User: What surface does this nanobody cover on its target, a metazoan cyclin-dependent kinases regulatory subunit?

Target: MSSIDQIYYSEKYFDSQYEYRHVMVPKDIAKLVPRKKLMTESEWRQIGIQQSQGWQHYMHHHPEPHIILFRRQRTDNPQNRES

Starting nanobody: EVQLVESGGGVVQPGGSLRLSCAASGFTISNSIMYWYRQAAGIERELIASIFPFDYTNYVDSVKGRFTISRDNSENTMYLQMNSLRAEDTGLYYCARLGPGGADGGYSGDGGPDYWGQGTLVTVSS

Advisor: It covers a patch of strands carrying the target's H22, M24, I67 and L69, along with loop residues E11 to Y13, K36 and M59 to E64. Numbering is sequential along each chain, with no antibody scheme. None of these binders has been made or assayed, so structures and outcomes alike are predictions.

User: What does S50->Y + Y107->E do in the first round?

Advisor: The binder's S50, in CDR2, starts out hydrogen-bonded to target E64, and Y107, in CDR3, rests against target K36. The pair ranks better and is carried forward. Y50 keeps the hydrogen bond and lays its ring against target H61, P63 and E64, while E107 pairs its backbone with that of target L38. The pose shifts, and binder Y56 also bonds to E64. Fuller packing may explain the gain, but neither replacement can be credited alone.

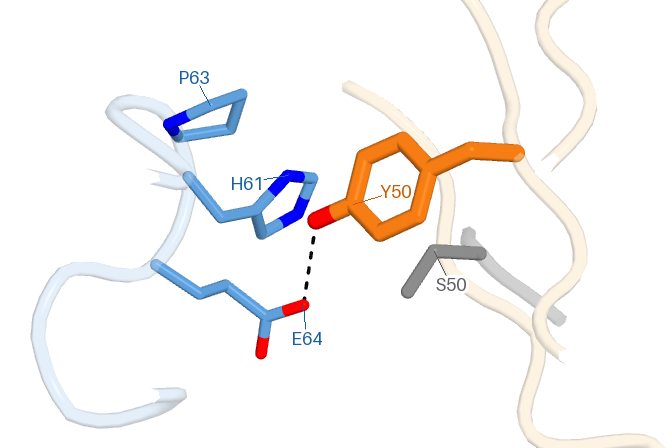
S50->Y beside target H61, P63 and E64, with the old side chain gray, the new one orange and target residues blue. Each close-up shows one of several predicted models, with close polar atoms joined by dashes; the text counts only contacts that most of the models share.

User: What about Y35->N in CDR1?

Advisor: Y35 lies against target H61 and hydrogen-bonds to it. Predicted affinity is about the same, and the tyrosine stays. N35 has no lasting contact, but binder N31 now meets target F14, and binder P100 meets target M59, which may offset the loss.

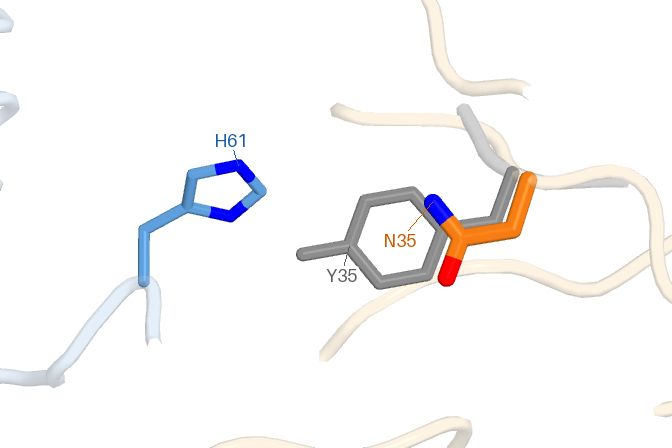
Y35->N beside target H61.

User: How does F52->M + G106->A fare?

Advisor: F52, in CDR2, sits among target H22, H61, I67 and L69, while G106, in CDR3, grazes target L38. This ranks worse than the best design so far. M52 retains only H22 and I67, and A106 still just brushes L38. A flexible chain probably covers this patch less well than a flat ring, though the alanine may also contribute.

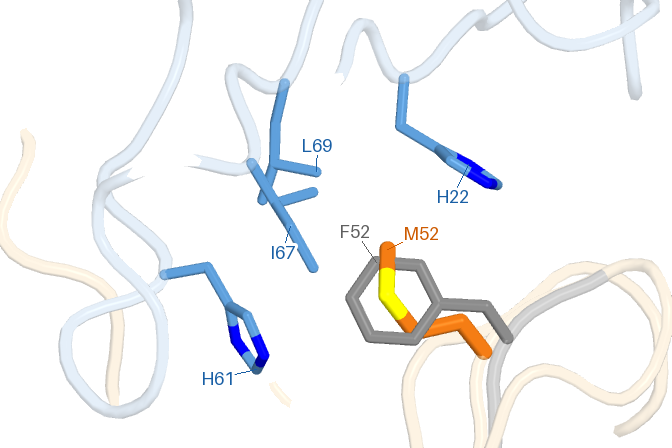
F52->M with target H22, H61, I67 and L69.

User: And F52->L + Y56->R, both in CDR2?

Advisor: F52 covers that same patch, and Y56 touches target M24, I67 and E64, with a hydrogen bond to the last. Predicted affinity falls sharply. L52 reaches only H22 and I67, and R56 lies against target Y8 and M24, forming no salt bridge with E64 despite its charge. Binder Y50 loses its bond to E64 too. Removing both rings plausibly loosens the interface, but their shares cannot be separated.

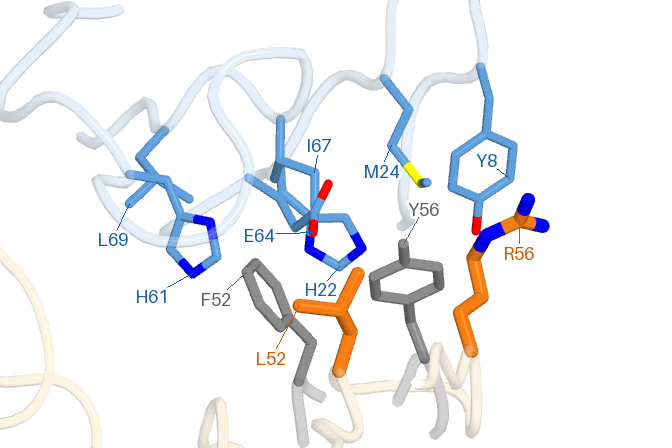
F52->L + Y56->R with target Y8, H22, M24, H61, E64, I67 and L69.

User: What happens with I33->N?

Advisor: I33, in CDR1, makes a hydrophobic contact with target L69. The variant ranks far worse, and the prediction settles on no reliable pose. A polar amide is probably a poor partner for leucine, since it would shed water without gaining a hydrogen bond.

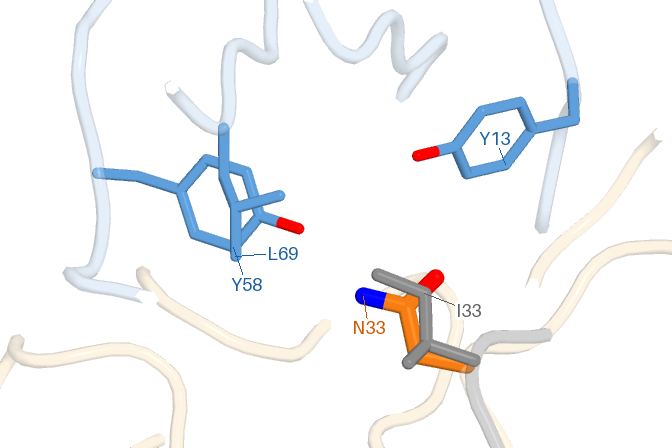
I33->N laid onto the earlier design's pose, with target Y13, Y58 and L69.

User: And G112->P in CDR3?

Advisor: G112 only skims target M59. The replacement is predicted to weaken binding. P112 holds no steady contact, so the interface offers little explanation; proline's ring may restrict the loop's backbone unfavorably.

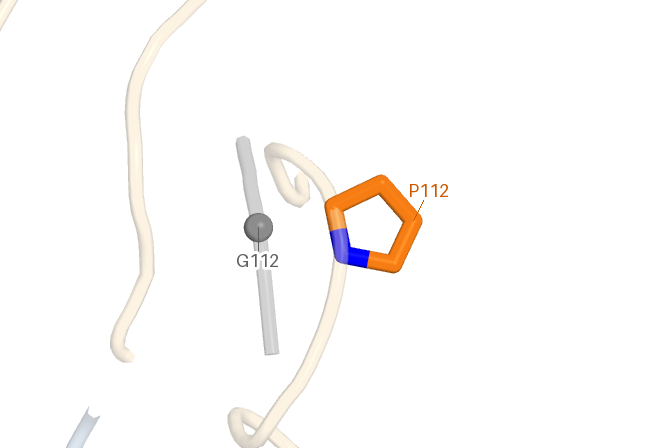
G112->P, with no target residue near enough to draw.

User: What does F54->Y do?

Advisor: F54, in CDR2, leans on target E11 and K12. Predicted affinity is much lower with tyrosine. Y54 touches target E11 and Y13 and hydrogen-bonds to the K12 backbone, so the contacts do not account for the drop. Stripping water from the hydroxyl might cost more than that bond returns.

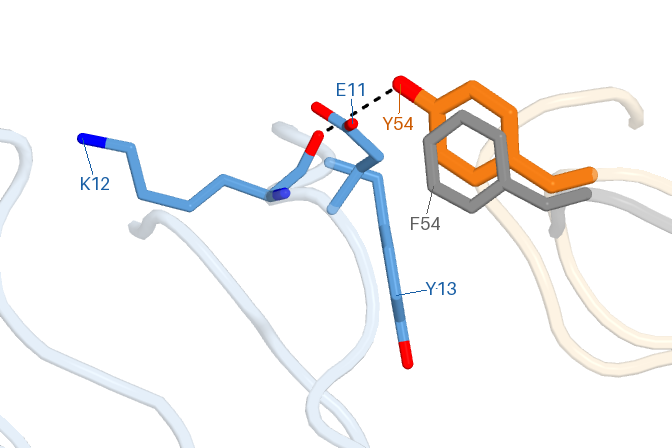
F54->Y with target E11, K12 and Y13.

User: How about G99->L + G109->N in CDR3?

Advisor: G99 lightly touches target Y58 and M59, and G109 shares a backbone hydrogen bond with target H60. This round ranks far worse. L99 merely grazes M59, while N109 bonds to the Y58 backbone and rests on M59. Both position 109 and binder S108 lose their bonds to H60, suggesting that added bulk at one or both glycines displaces the loop.

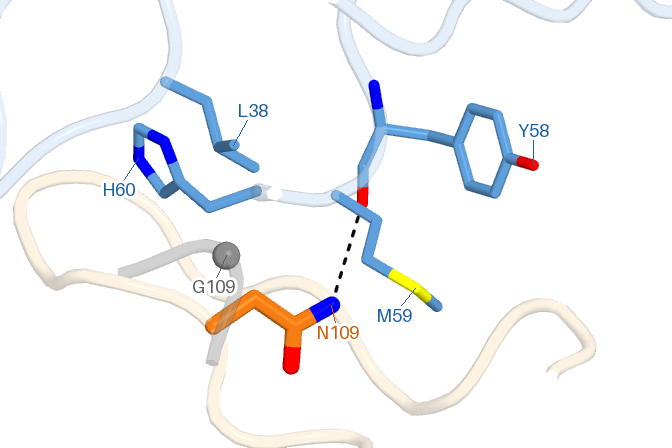
G109->N with target L38, Y58, M59 and H60.

User: What comes of Y56->N + L98->M?

Advisor: Y56 spans target M24, E64 and I67, and L98, in CDR3, contacts target M59. Predicted affinity falls steeply, and no dependable pose emerges. Asparagine is probably too short to cover what the tyrosine does. That fits the earlier round that removes Y56, although neither changes it alone.

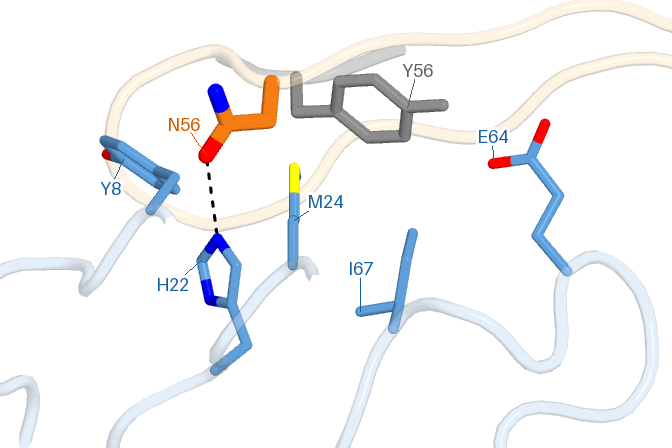
Y56->N with target Y8, H22, M24, E64 and I67.

User: And I33->W + D110->Q?

Advisor: I33 touches target L69, and D110, in CDR3, hydrogen-bonds to target H62. Together the replacements are predicted to weaken binding greatly. W33 reaches target H61, I67 and L69, and Q110 keeps the H62 bond and adds one to the backbone of target R35. However, binder F52, N58 and S108 lose contacts with target L69, E64 and H60, respectively. The larger side chains may be disturbing their neighbors.

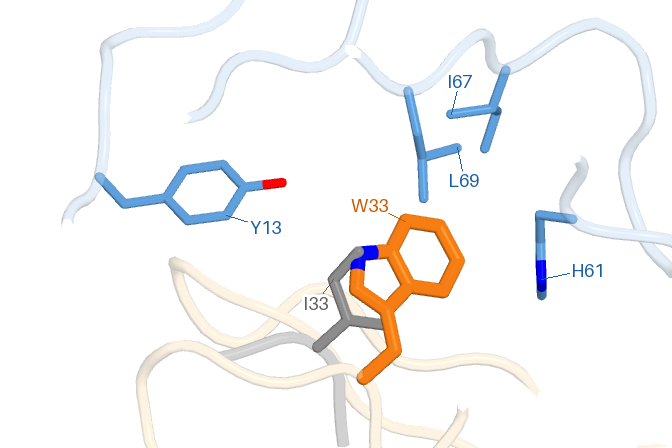
I33->W with target Y13, H61, I67 and L69.

User: What about N31->S in CDR1?

Advisor: N31 makes only glancing contact with target Y13 and F14. The ranking is essentially unchanged, and N31 is kept. Serine brushes the same residues, so this edge position seems to accept either small polar side chain.

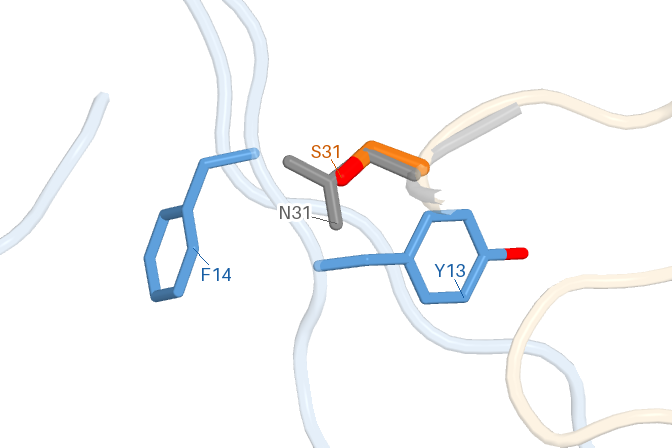
N31->S beside target Y13 and F14.

User: What does I33->W do by itself?

Advisor: It again replaces the isoleucine resting on target L69, and it ranks far worse than the best design so far. W33 hydrogen-bonds to target Y13 and touches H22, H61, I67 and L69, the patch that binder F52 occupies. Crowding is a plausible cause, and the extra contacts evidently do not mean a better predicted fit.

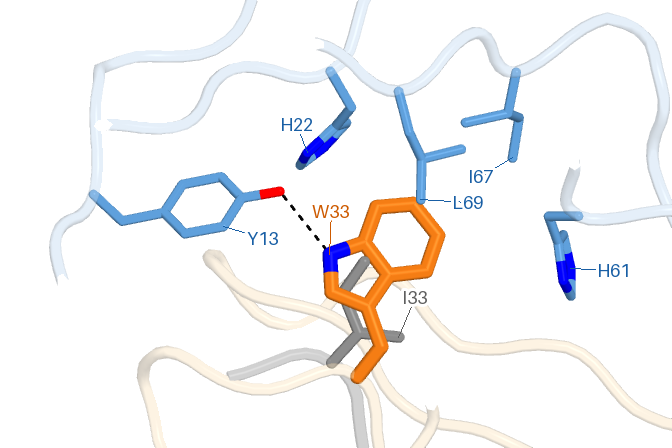
I33->W with target Y13, H22, H61, I67 and L69.

User: How does G112->V fare?

Advisor: This is the CDR3 glycine that skims target M59. Predicted affinity rises, and V112 joins Y50 and E107 in the best design so far. The valine has no steady target contact, but binder P100 now meets target M59, D110 settles against target H62, and G111 regains a backbone bond to target H60 lost in the first round. Binder F52 lets go of target L69. The benefit looks indirect: valine may favor a loop shape that proline cannot support.

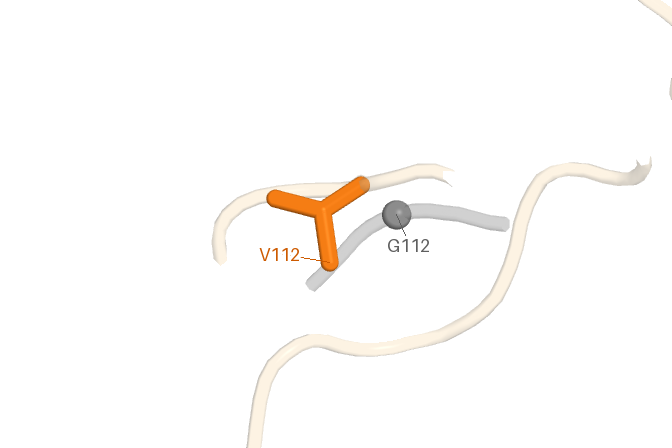
G112->V, with no target residue within drawing range.

User: And I33->K?

Advisor: I33 still sits against target L69. With lysine, predicted affinity is far lower, and the binder cannot be placed with confidence. Burying a charge beside a leucine is the likely penalty.

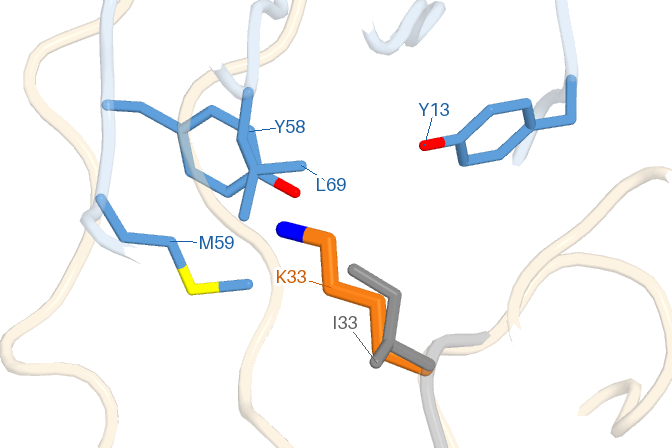
I33->K laid onto the earlier design's pose, with target Y13, Y58, M59 and L69.

User: What happens with D110->N?

Advisor: D110 both touches and hydrogen-bonds to target H62. Predicted affinity holds about level, so the aspartate stays. N110 makes the same contacts, which suggests that the negative charge is dispensable here.

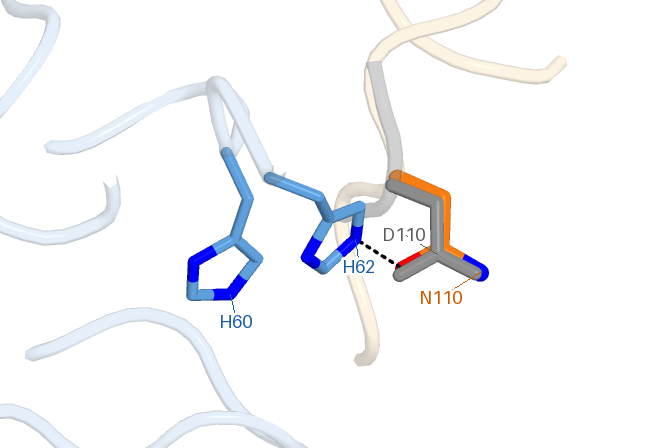
D110->N with target H60 and H62.

User: How about Y35->T?

Advisor: Y35 holds target H61 through packing and a hydrogen bond. Threonine ranks far worse and leaves no trustworthy pose. Losing the ring cannot be the whole reason, since asparagine is tolerated earlier. Threonine's branched shape may fit badly, or the design with V112 may depend more on Y35.

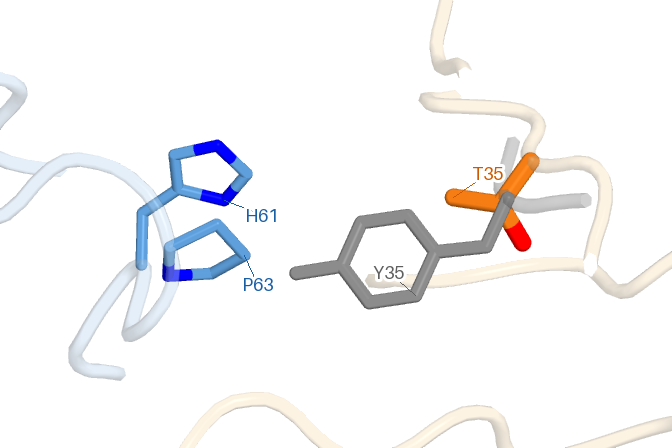
Y35->T with target H61 and P63.

User: And G111->R in CDR3?

Advisor: G111 bonds backbone to backbone with target H60. Arginine is predicted to weaken binding severely. R111 loses that bond and lies against target M59, while binder P100 moves from M59 to target Y20 and R71. The long side chain seems to rearrange a loop that fits closely with glycine.

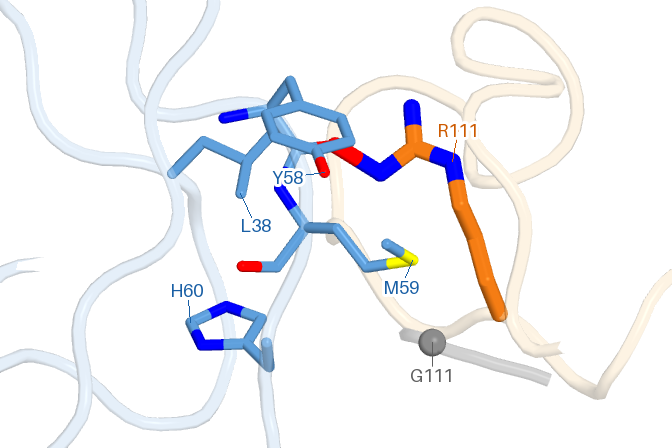
G111->R with target L38, Y58, M59 and H60.

User: Which design is best overall?

Advisor: The one carrying S50->Y + Y107->E + G112->V. It ranks far better than the start, and its interface is predicted with confidence.

Final nanobody: EVQLVESGGGVVQPGGSLRLSCAASGFTISNSIMYWYRQAAGIERELIAYIFPFDYTNYVDSVKGRFTISRDNSENTMYLQMNSLRAEDTGLYYCARLGPGGADGGESGDGVPDYWGQGTLVTVSS

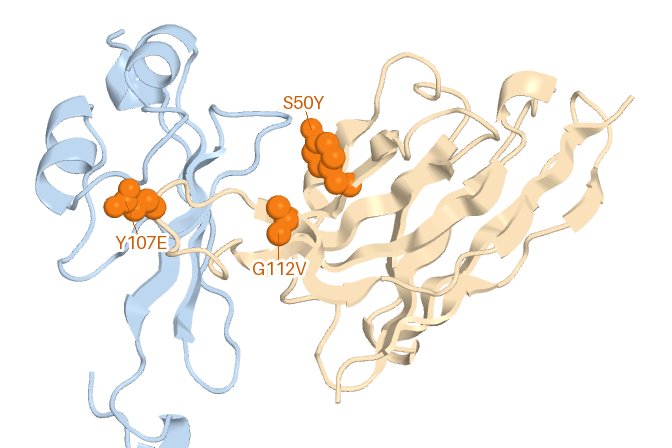
The whole final complex, with the target pale blue, the binder pale orange and the side chains that differ from the start as orange spheres.

User: What does this target want from a binder?

Advisor: The predictions favor an aromatic CDR2: F52 over target H22, H61 and I67, F54 against target E11 to Y13, and Y50 and Y56 combining ring packing with hydrogen bonds to target E64, which binder N58 also engages. In CDR1 they favor a medium-sized hydrophobic residue, I33, against target L69, and Y35 at target H61, though asparagine is tolerated there in one setting.

In CDR3 they favor L98 and P100 on target M59, glycines at 109 and 111 for backbone bonds to target H60, and aspartate or asparagine at 110 for target H62. Valine at 112 helps, apparently by shaping the loop.

They argue against polar, charged or oversized residues at binder position 33, threonine at 35, tyrosine at 54, arginine at 111 and proline at 112. On the evidence of paired replacements only, they also disfavor removing the rings at 52 and 56 or enlarging the glycines at 99 and 109.